# Nanobody substitutions against a PAD1/JAB1 metalloprotease

Target, a metal-dependent protease from Nitrososphaerota (possibly a single domain): MNILVLGGNTRELLSSHAAASEPHESCALLFGDEQEDRTVVREVYPARNADESPVSFSISPEELIRGYVKAGEMGLDVVGIFHSHPSSEAAPSGKDRQYMITNPVPWLIYSGIDGSFRAYILDGDIAEIRVC

Starting nanobody (VHH): QVQLQESGGGLVQAGGSLRLSCAKSGRTSSNYNMGWFRQAPGKEREFVAAILLLGGYTNYADSVKGRFTILRDKGMNTAYLQMNSLEPEDTAVYYCAAGRGVEWTVESIDFWGQGTQVTVSS

Structure prediction before any mutation:
Amino acid sequence: MNILVLGGNTRELLSSHAAASEPHESCALLFGDEQEDRTVVREVYPARNADESPVSFSISPEELIRGYVKAGEMGLDVVGIFHSHPSSEAAPSGKDRQYMITNPVPWLIYSGIDGSFRAYILDGDIAEIRVC
Amino acid sequence: QVQLQESGGGLVQAGGSLRLSCAKSGRTSSNYNMGWFRQAPGKEREFVAAILLLGGYTNYADSVKGRFTILRDKGMNTAYLQMNSLEPEDTAVYYCAAGRGVEWTVESIDFWGQGTQVTVSS
């Protein structure tokens, strides 16, 4: 899998969610489907950052389960995790990297500094993938 | 396509323990939750245990709670079923299963392993 496709108004929804959460990191689950060479995001499921922190995030167990249930109700899969960096680049921090190891789905990161979206997967090591 | 390969089955005395392993491979293996089902002779395939990809949360059939533990490695490529305090009623073919949701029925499973026999003697 080499490409994460952001369908519809996904970018607008996520950037607005990030702005509304500042100065804290925002987070969301990404719903969609996996194809042979790409993952297509079709819906955004905003989540509360249980850390309430400008430099880290977490999603509660209860909210993760609700996310899986909601995705199933919509005929979609949970295909990735989103979070924002209000004051840094869209690259995984040390804390992000640890969380990625135990949650090995595509990760989408948004930077409040430059408005960029960058995506990463765990394929042996953490590798950047293309966002379309 | 996801491919599932079980190992670790065999013959064990009642009260004993076994650990089953299931290796997940394939081009699109990252989105699947993993679990175990079993089928005793003459019976329908039934849910045993599952572990979610995100968060690592587990679910167990009532008949195995407290005796079986499902585990995963960090890469989510291998799931394990640690079976303790085994009883003759646990005798079955155990199937590794992969699915995308949190509903663990035979109909909700996308991929199955070939199965591994567990036989518990009295």

In the starting model, the binder's CDR2 covered a largely nonpolar target surface: helical P61, L64 and Y68, strand residue I81, and the N103–V105 loop. Binder N31 (CDR1) and R100 (CDR3) met the target's acidic loop residues E34 and D77, respectively, while framework R72, K74 and M76 lay against target I101, T102 and P104.

All structures and binding effects here were computed, not observed. Numbering is sequential along each chain, without an antibody scheme. Each variant was made from and compared with the parent sequence, the best design at that point.

## L52V and R100Y

Predicted affinity fell sharply with L52V and R100Y. In the parent, binder L52 rested against target Y68, and R100 formed a salt bridge with target D77. The variant could not be placed reliably. Valine's shorter reach or the lost positive charge could have been responsible.

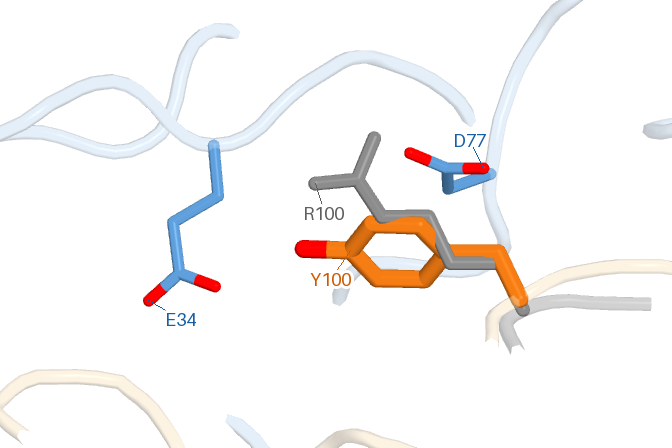
R100Y near target E34 and D77, overlaid on the parent's pose, with the old side chain gray, the new one orange and target residues blue. Each close-up shows one of several predicted models, with close polar atoms joined by dashes; a bond that most other predictions lack is treated as absent in the text.

## L53M

The computed verdict on L53M was that it was inconsequential. In CDR2, leucine had touched target P104 and V105, whereas methionine touched only P104. The position seemed to accept either nonpolar side chain. The parent was kept.

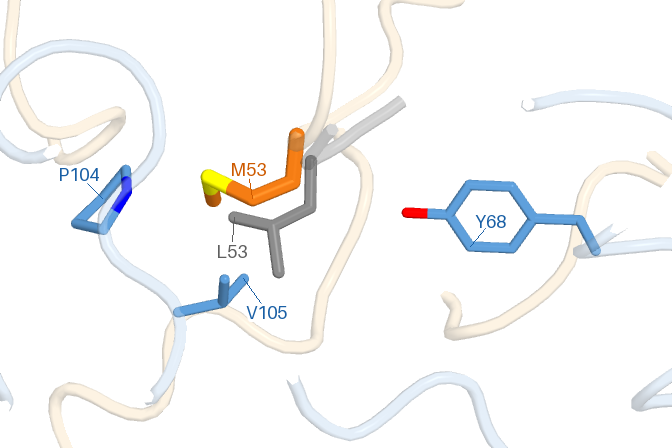
L53M with target Y68, P104 and V105.

## N31K

The binder with N31K roughly matched the parent in predicted binding. Lysine stayed against target E34 but gave up asparagine's hydrogen bond to it, forming a salt bridge with target D77 instead. One polar interaction may simply have replaced another, and N31 was retained.

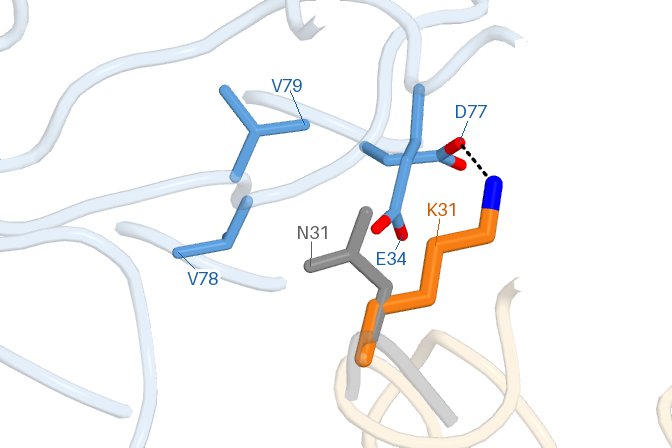
N31K with target E34, D77, V78 and V79.

## L54Y

With L54Y, the binder was expected to bind far less avidly. Leucine had nestled among target L64, Y68, I81, N103 and V105, its backbone hydrogen-bonded to Y68. No dependable complex emerged with tyrosine, whose long, rigid, hydroxyl-tipped side chain probably fitted this mostly nonpolar space poorly.

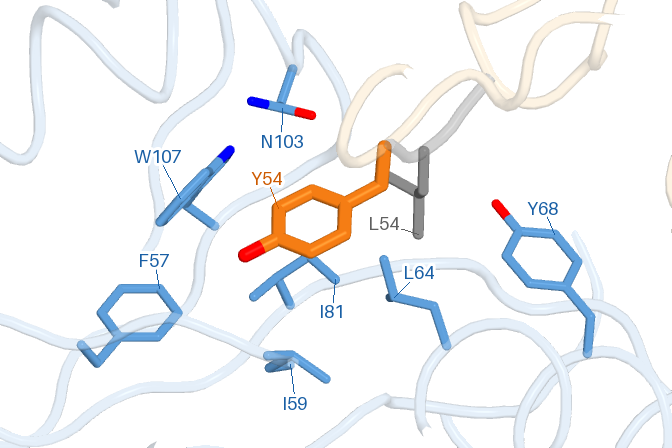
L54Y among target residues including L64, Y68, I81 and N103.

## N31V and L52V

The variant with N31V and L52V was a much weaker binder in the prediction, and its position on the target was uncertain. Valine could not supply N31's side-chain hydrogen bond to target E34, and might not reach target Y68 as L52 had. Two poor variants now shared L52V, making it suspect, though it was never tested alone.

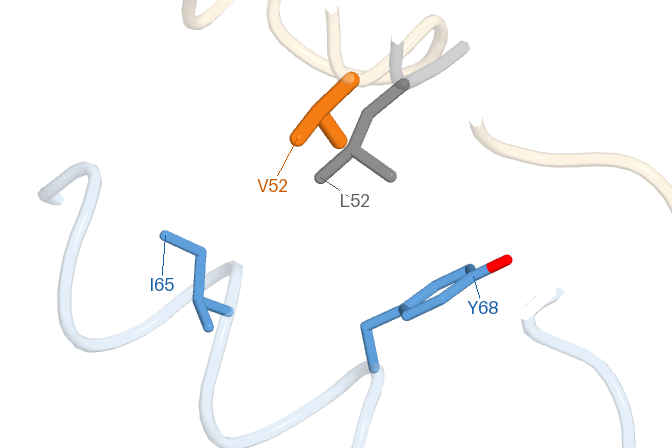
L52V with target I65 and Y68.

## L53I and Y57E

Together, L53I and Y57E severely hindered modelled binding, leaving no trustworthy arrangement to inspect. Binder L53 had touched target P104 and V105, and Y57 had covered target P61 and L64. A carboxylate beside that nonpolar helix surface was a plausible cost, but isoleucine's branching near the backbone could also have mattered.

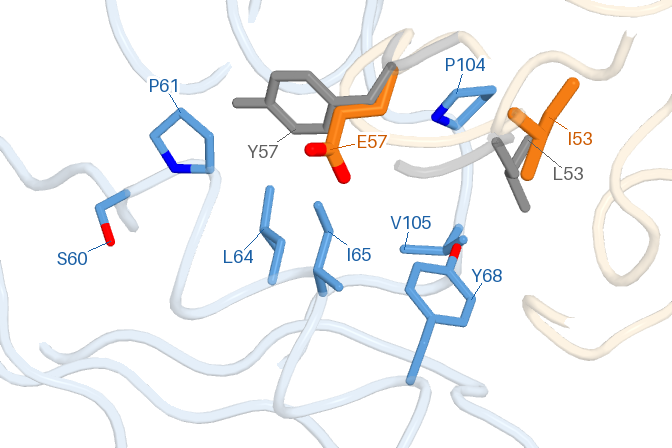
L53I and Y57E, overlaid on the parent's pose, near target P61, L64, P104 and V105.

## G55F and Y57L

Predicted affinity increased with G55F and Y57L. Binder G55 had offered only a backbone hydrogen bond to target N103. Phenylalanine kept that bond and added side-chain contact with target L64, I81 and N103. Leucine at 57 touched target P61 and I65, where tyrosine had touched P61 and L64. Burying more nonpolar surface probably helped, although the two contributions were not separated. This variant became the parent.

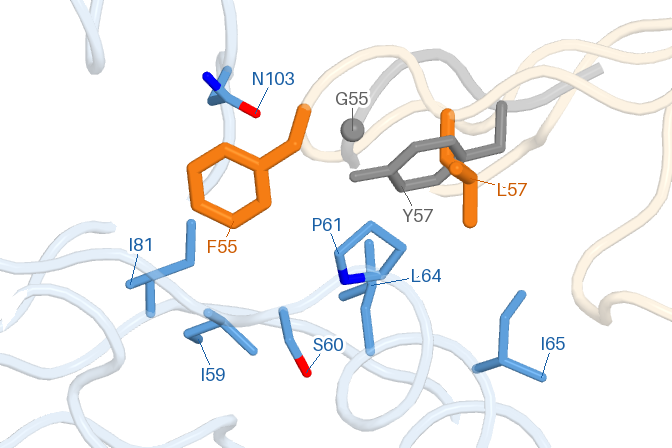
G55F and Y57L with target residues including P61, L64, I65, I81 and N103.

## N31M and L57W

The prediction judged N31M with L57W strongly detrimental. Methionine exchanged N31's hydrogen bond to target E34 for contacts with E34, V79 and P106. Tryptophan touched target P61 and I65, just as leucine had. The lost bond or the added bulk may have hurt, but the contacts did not explain so large a drop.

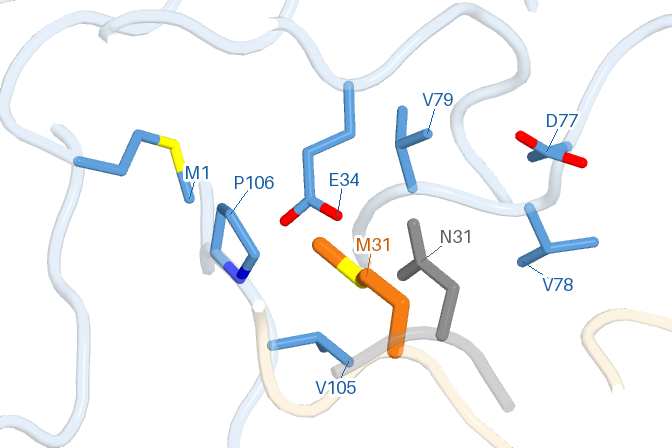
N31M with target residues including E34, D77, V79 and P106.

## S30R and L53M

The binder with S30R and L53M was predicted to outbind the parent. In CDR1, S30 had made a backbone hydrogen bond to target E34. Arginine formed a salt bridge with E34 and extended to target V105 and I121. M53 again touched target P104 but not V105, and binder M76 lost its P104 contact. Since L53M alone had been neutral in an earlier parent, arginine's charge and reach were the likelier source of the gain. Both substitutions were carried forward.

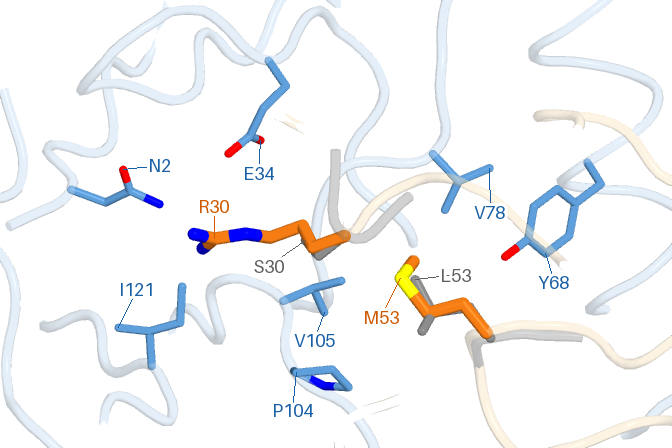
S30R and L53M with target residues including E34, P104, V105 and I121.

## L57G

With L57G, the model suggested less avid binding. Leucine had leaned on target P61 and I65, and glycine made no lasting contact. Covering this helix face appeared useful, though glycine's flexibility may also have carried a cost. L57 stayed.

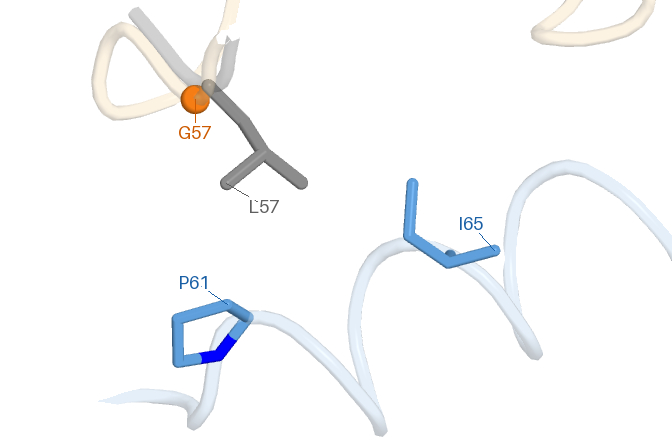
L57G with target P61 and I65.

## N31H

N31H gave a stronger predicted binder. Asparagine had hydrogen-bonded to target E34 and touched V79. Histidine kept both, added a backbone hydrogen bond to E34, and reached target D77 with another hydrogen bond. Engaging both acids this way may explain why it helped where lysine, in an earlier parent, had not.

Nearby, binder R27 gained contact with target E36, and R30 lost its E34 salt bridge but bonded to the backbone of target L122. Binder L54 lost contact with target V105. This variant became the parent.

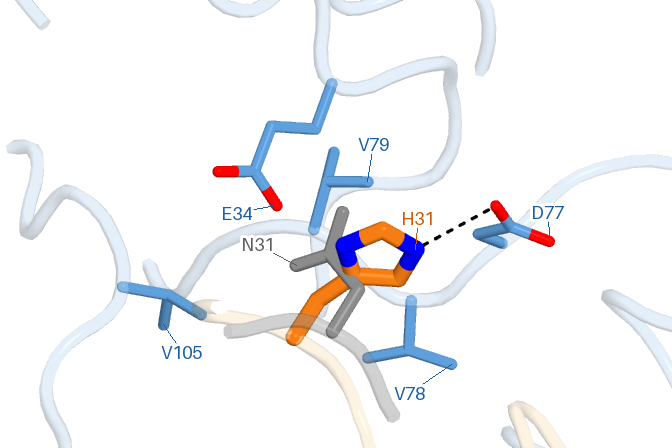
N31H with target E34, D77, V78, V79 and V105.

## T28N and F55T

Combining T28N and F55T greatly impaired computed binding, and the complex could not be modelled with confidence. Binder T28 had touched target E34 and Q35, while F55 had lain against target L64, I81 and N103. Small, polar threonine would probably cover that patch poorly, but a role for T28N was not excluded.

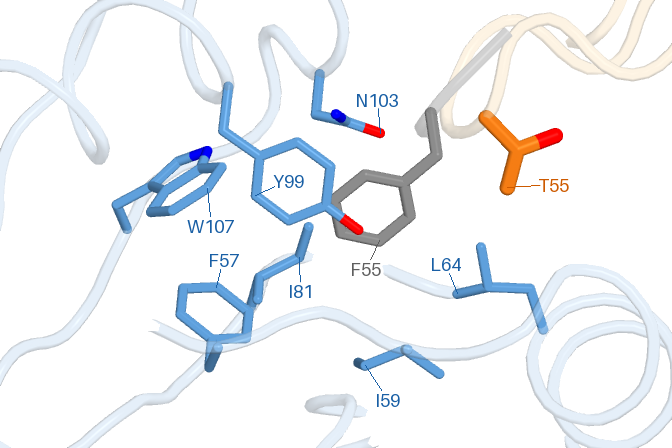
F55T among target residues including L64, I81 and N103.

## R27Y and L54H

Predicted affinity dropped steeply with R27Y and L54H. Tyrosine lost R27's salt bridge to target E36 and found no stable replacement. Histidine touched target P104 and V105 instead of leucine's partners, L64 and N103. Binder T28 lost its contacts and R30 its backbone bond to target E34. New contacts from binder H31 to target V78 and from F55 to Y68 apparently did not compensate.

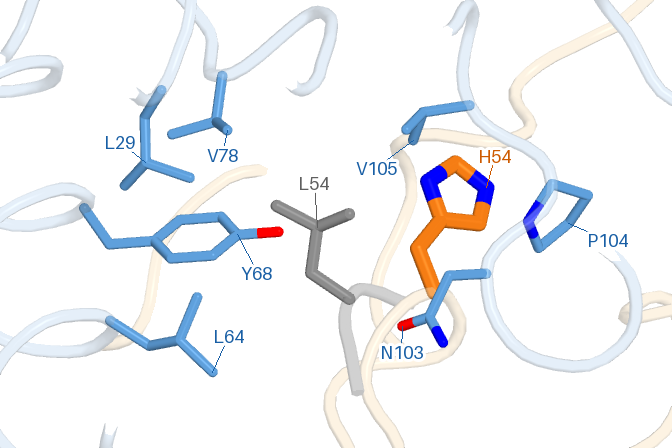
L54H with target residues including L64, N103, P104 and V105.

## S29T and L54N

The modelled effect of S29T with L54N was highly detrimental. Binder S29 had only grazed target E34, and threonine made no persistent contact. Asparagine left target L64 and N103 for V105, while binder F55 picked up target Y68 and V78. Binder R27, T28 and R30 each lost a contact. A polar residue at 54 may have unsettled both loops, though its effect was not isolated.

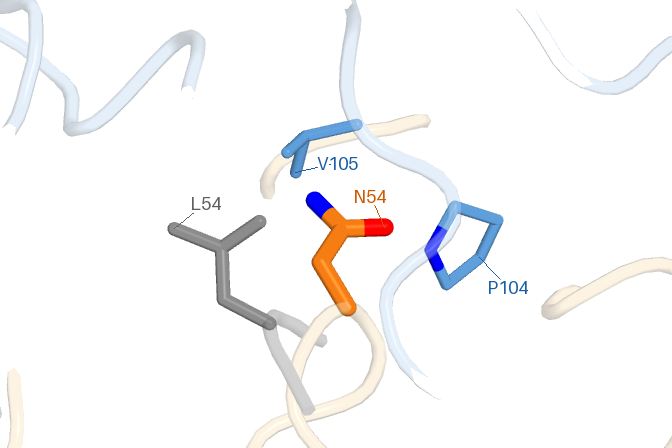
L54N with target P104 and V105, the parent overlaid on the variant's pose.

## L52F and R100Q

The binder with L52F and R100Q fell far short of the parent in predicted binding and had no well-defined placement. Phenylalanine may have crowded target L64 and Y68, where leucine had sat, and neutral glutamine could not preserve R100's salt bridge to target D77. Either change could have accounted for the loss.

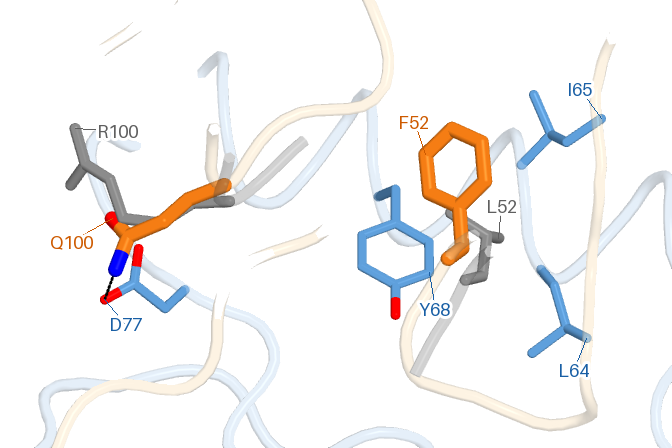
L52F and R100Q with target L64, I65, Y68 and D77.

## R30L and L54D

With R30L and L54D, binding was expected to be much less avid. Arginine had touched target E34 and I121 and hydrogen-bonded to the backbones of target P104 and L122; leucine merely brushed E34. Aspartate, like asparagine before it, left target L64 and N103 for V105. The binder shifted, F55 met target Y68 and V78, and R27 lost its salt bridge to target E36. Lost hydrogen bonds and a charge on a nonpolar surface were both plausible causes.

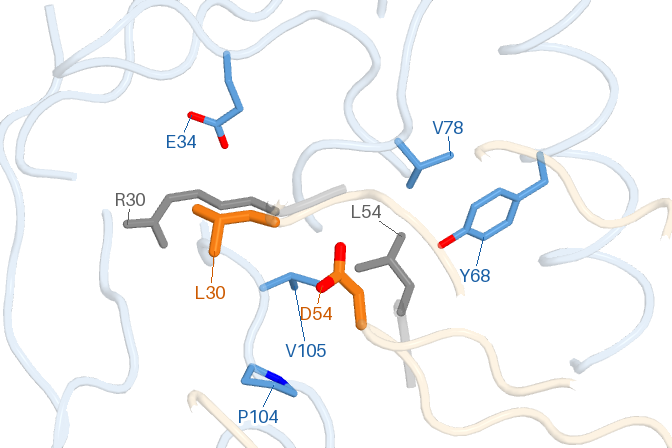
L54D and R30L with target E34, Y68, V78, P104 and V105, the parent overlaid on the variant's pose.

## T28I

T28I was about as effective a binder as the parent in the prediction. Isoleucine lost threonine's contacts with target E34 and Q35. Binder R27's salt bridge to target E36 and R30's backbone bond to E34 also disappeared, while S29 gained a hydrogen bond to E34. This edge of CDR1 seemed able to rearrange at little cost. The parent was kept.

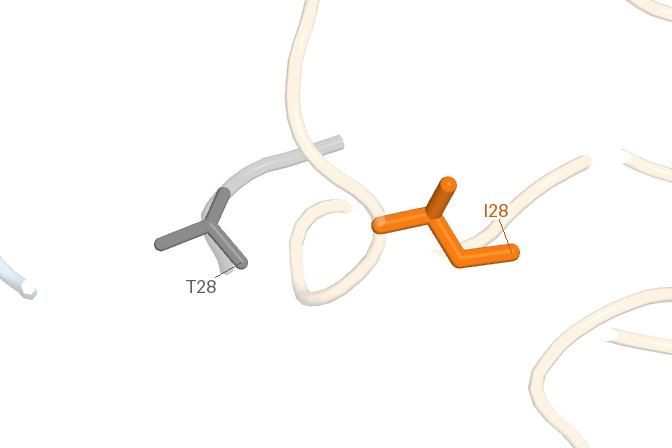
T28I, with the parent overlaid on the variant's pose and no target residue close enough to draw.

## The resulting design

The best design carried S30R, N31H, L53M, G55F and Y57L. Its interface was modelled confidently, and it was predicted to bind far better than the starting nanobody.

Final sequence: QVQLQESGGGLVQAGGSLRLSCAKSGRTSRHYNMGWFRQAPGKEREFVAAILMLFGLTNYADSVKGRFTILRDKGMNTAYLQMNSLEPEDTAVYYCAAGRGVEWTVESIDFWGQGTQVTVSS

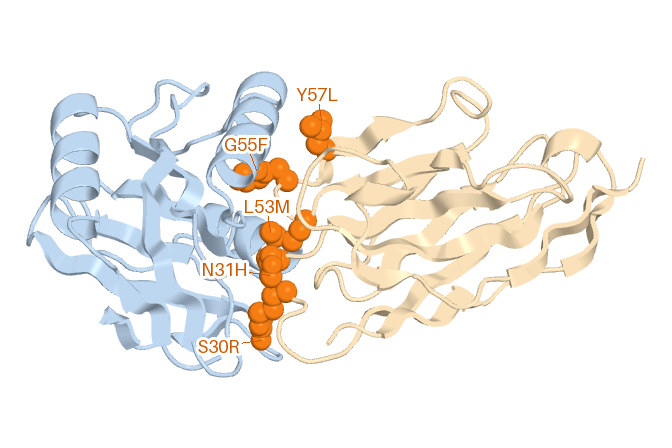
The final complex, with the target pale blue, the binder pale orange and side chains that differ from the start as orange spheres.

## What the target favored

The predictions favored nonpolar CDR2 side chains over target P61, L64, I65, Y68 and I81: leucine at binder positions 52, 54 and 57, and phenylalanine at 55. Position 53 accepted leucine or methionine. At the target's acidic loops, they favored hydrogen-bond donors: H31 spanning E34 and D77, R30 lying along E34 and reaching the target backbone, and R100 paired with D77. Binder T28 and the R27 salt bridge appeared less important.

The clearest substitutions to avoid were L54Y and L57G, each unfavorable on its own. Evidence from paired substitutions also argued, less firmly, against polar or charged residues at 54, 55 and 57, tryptophan at 57, resizing L52, nonpolar residues at 30 and 31, and removing the charge at 100.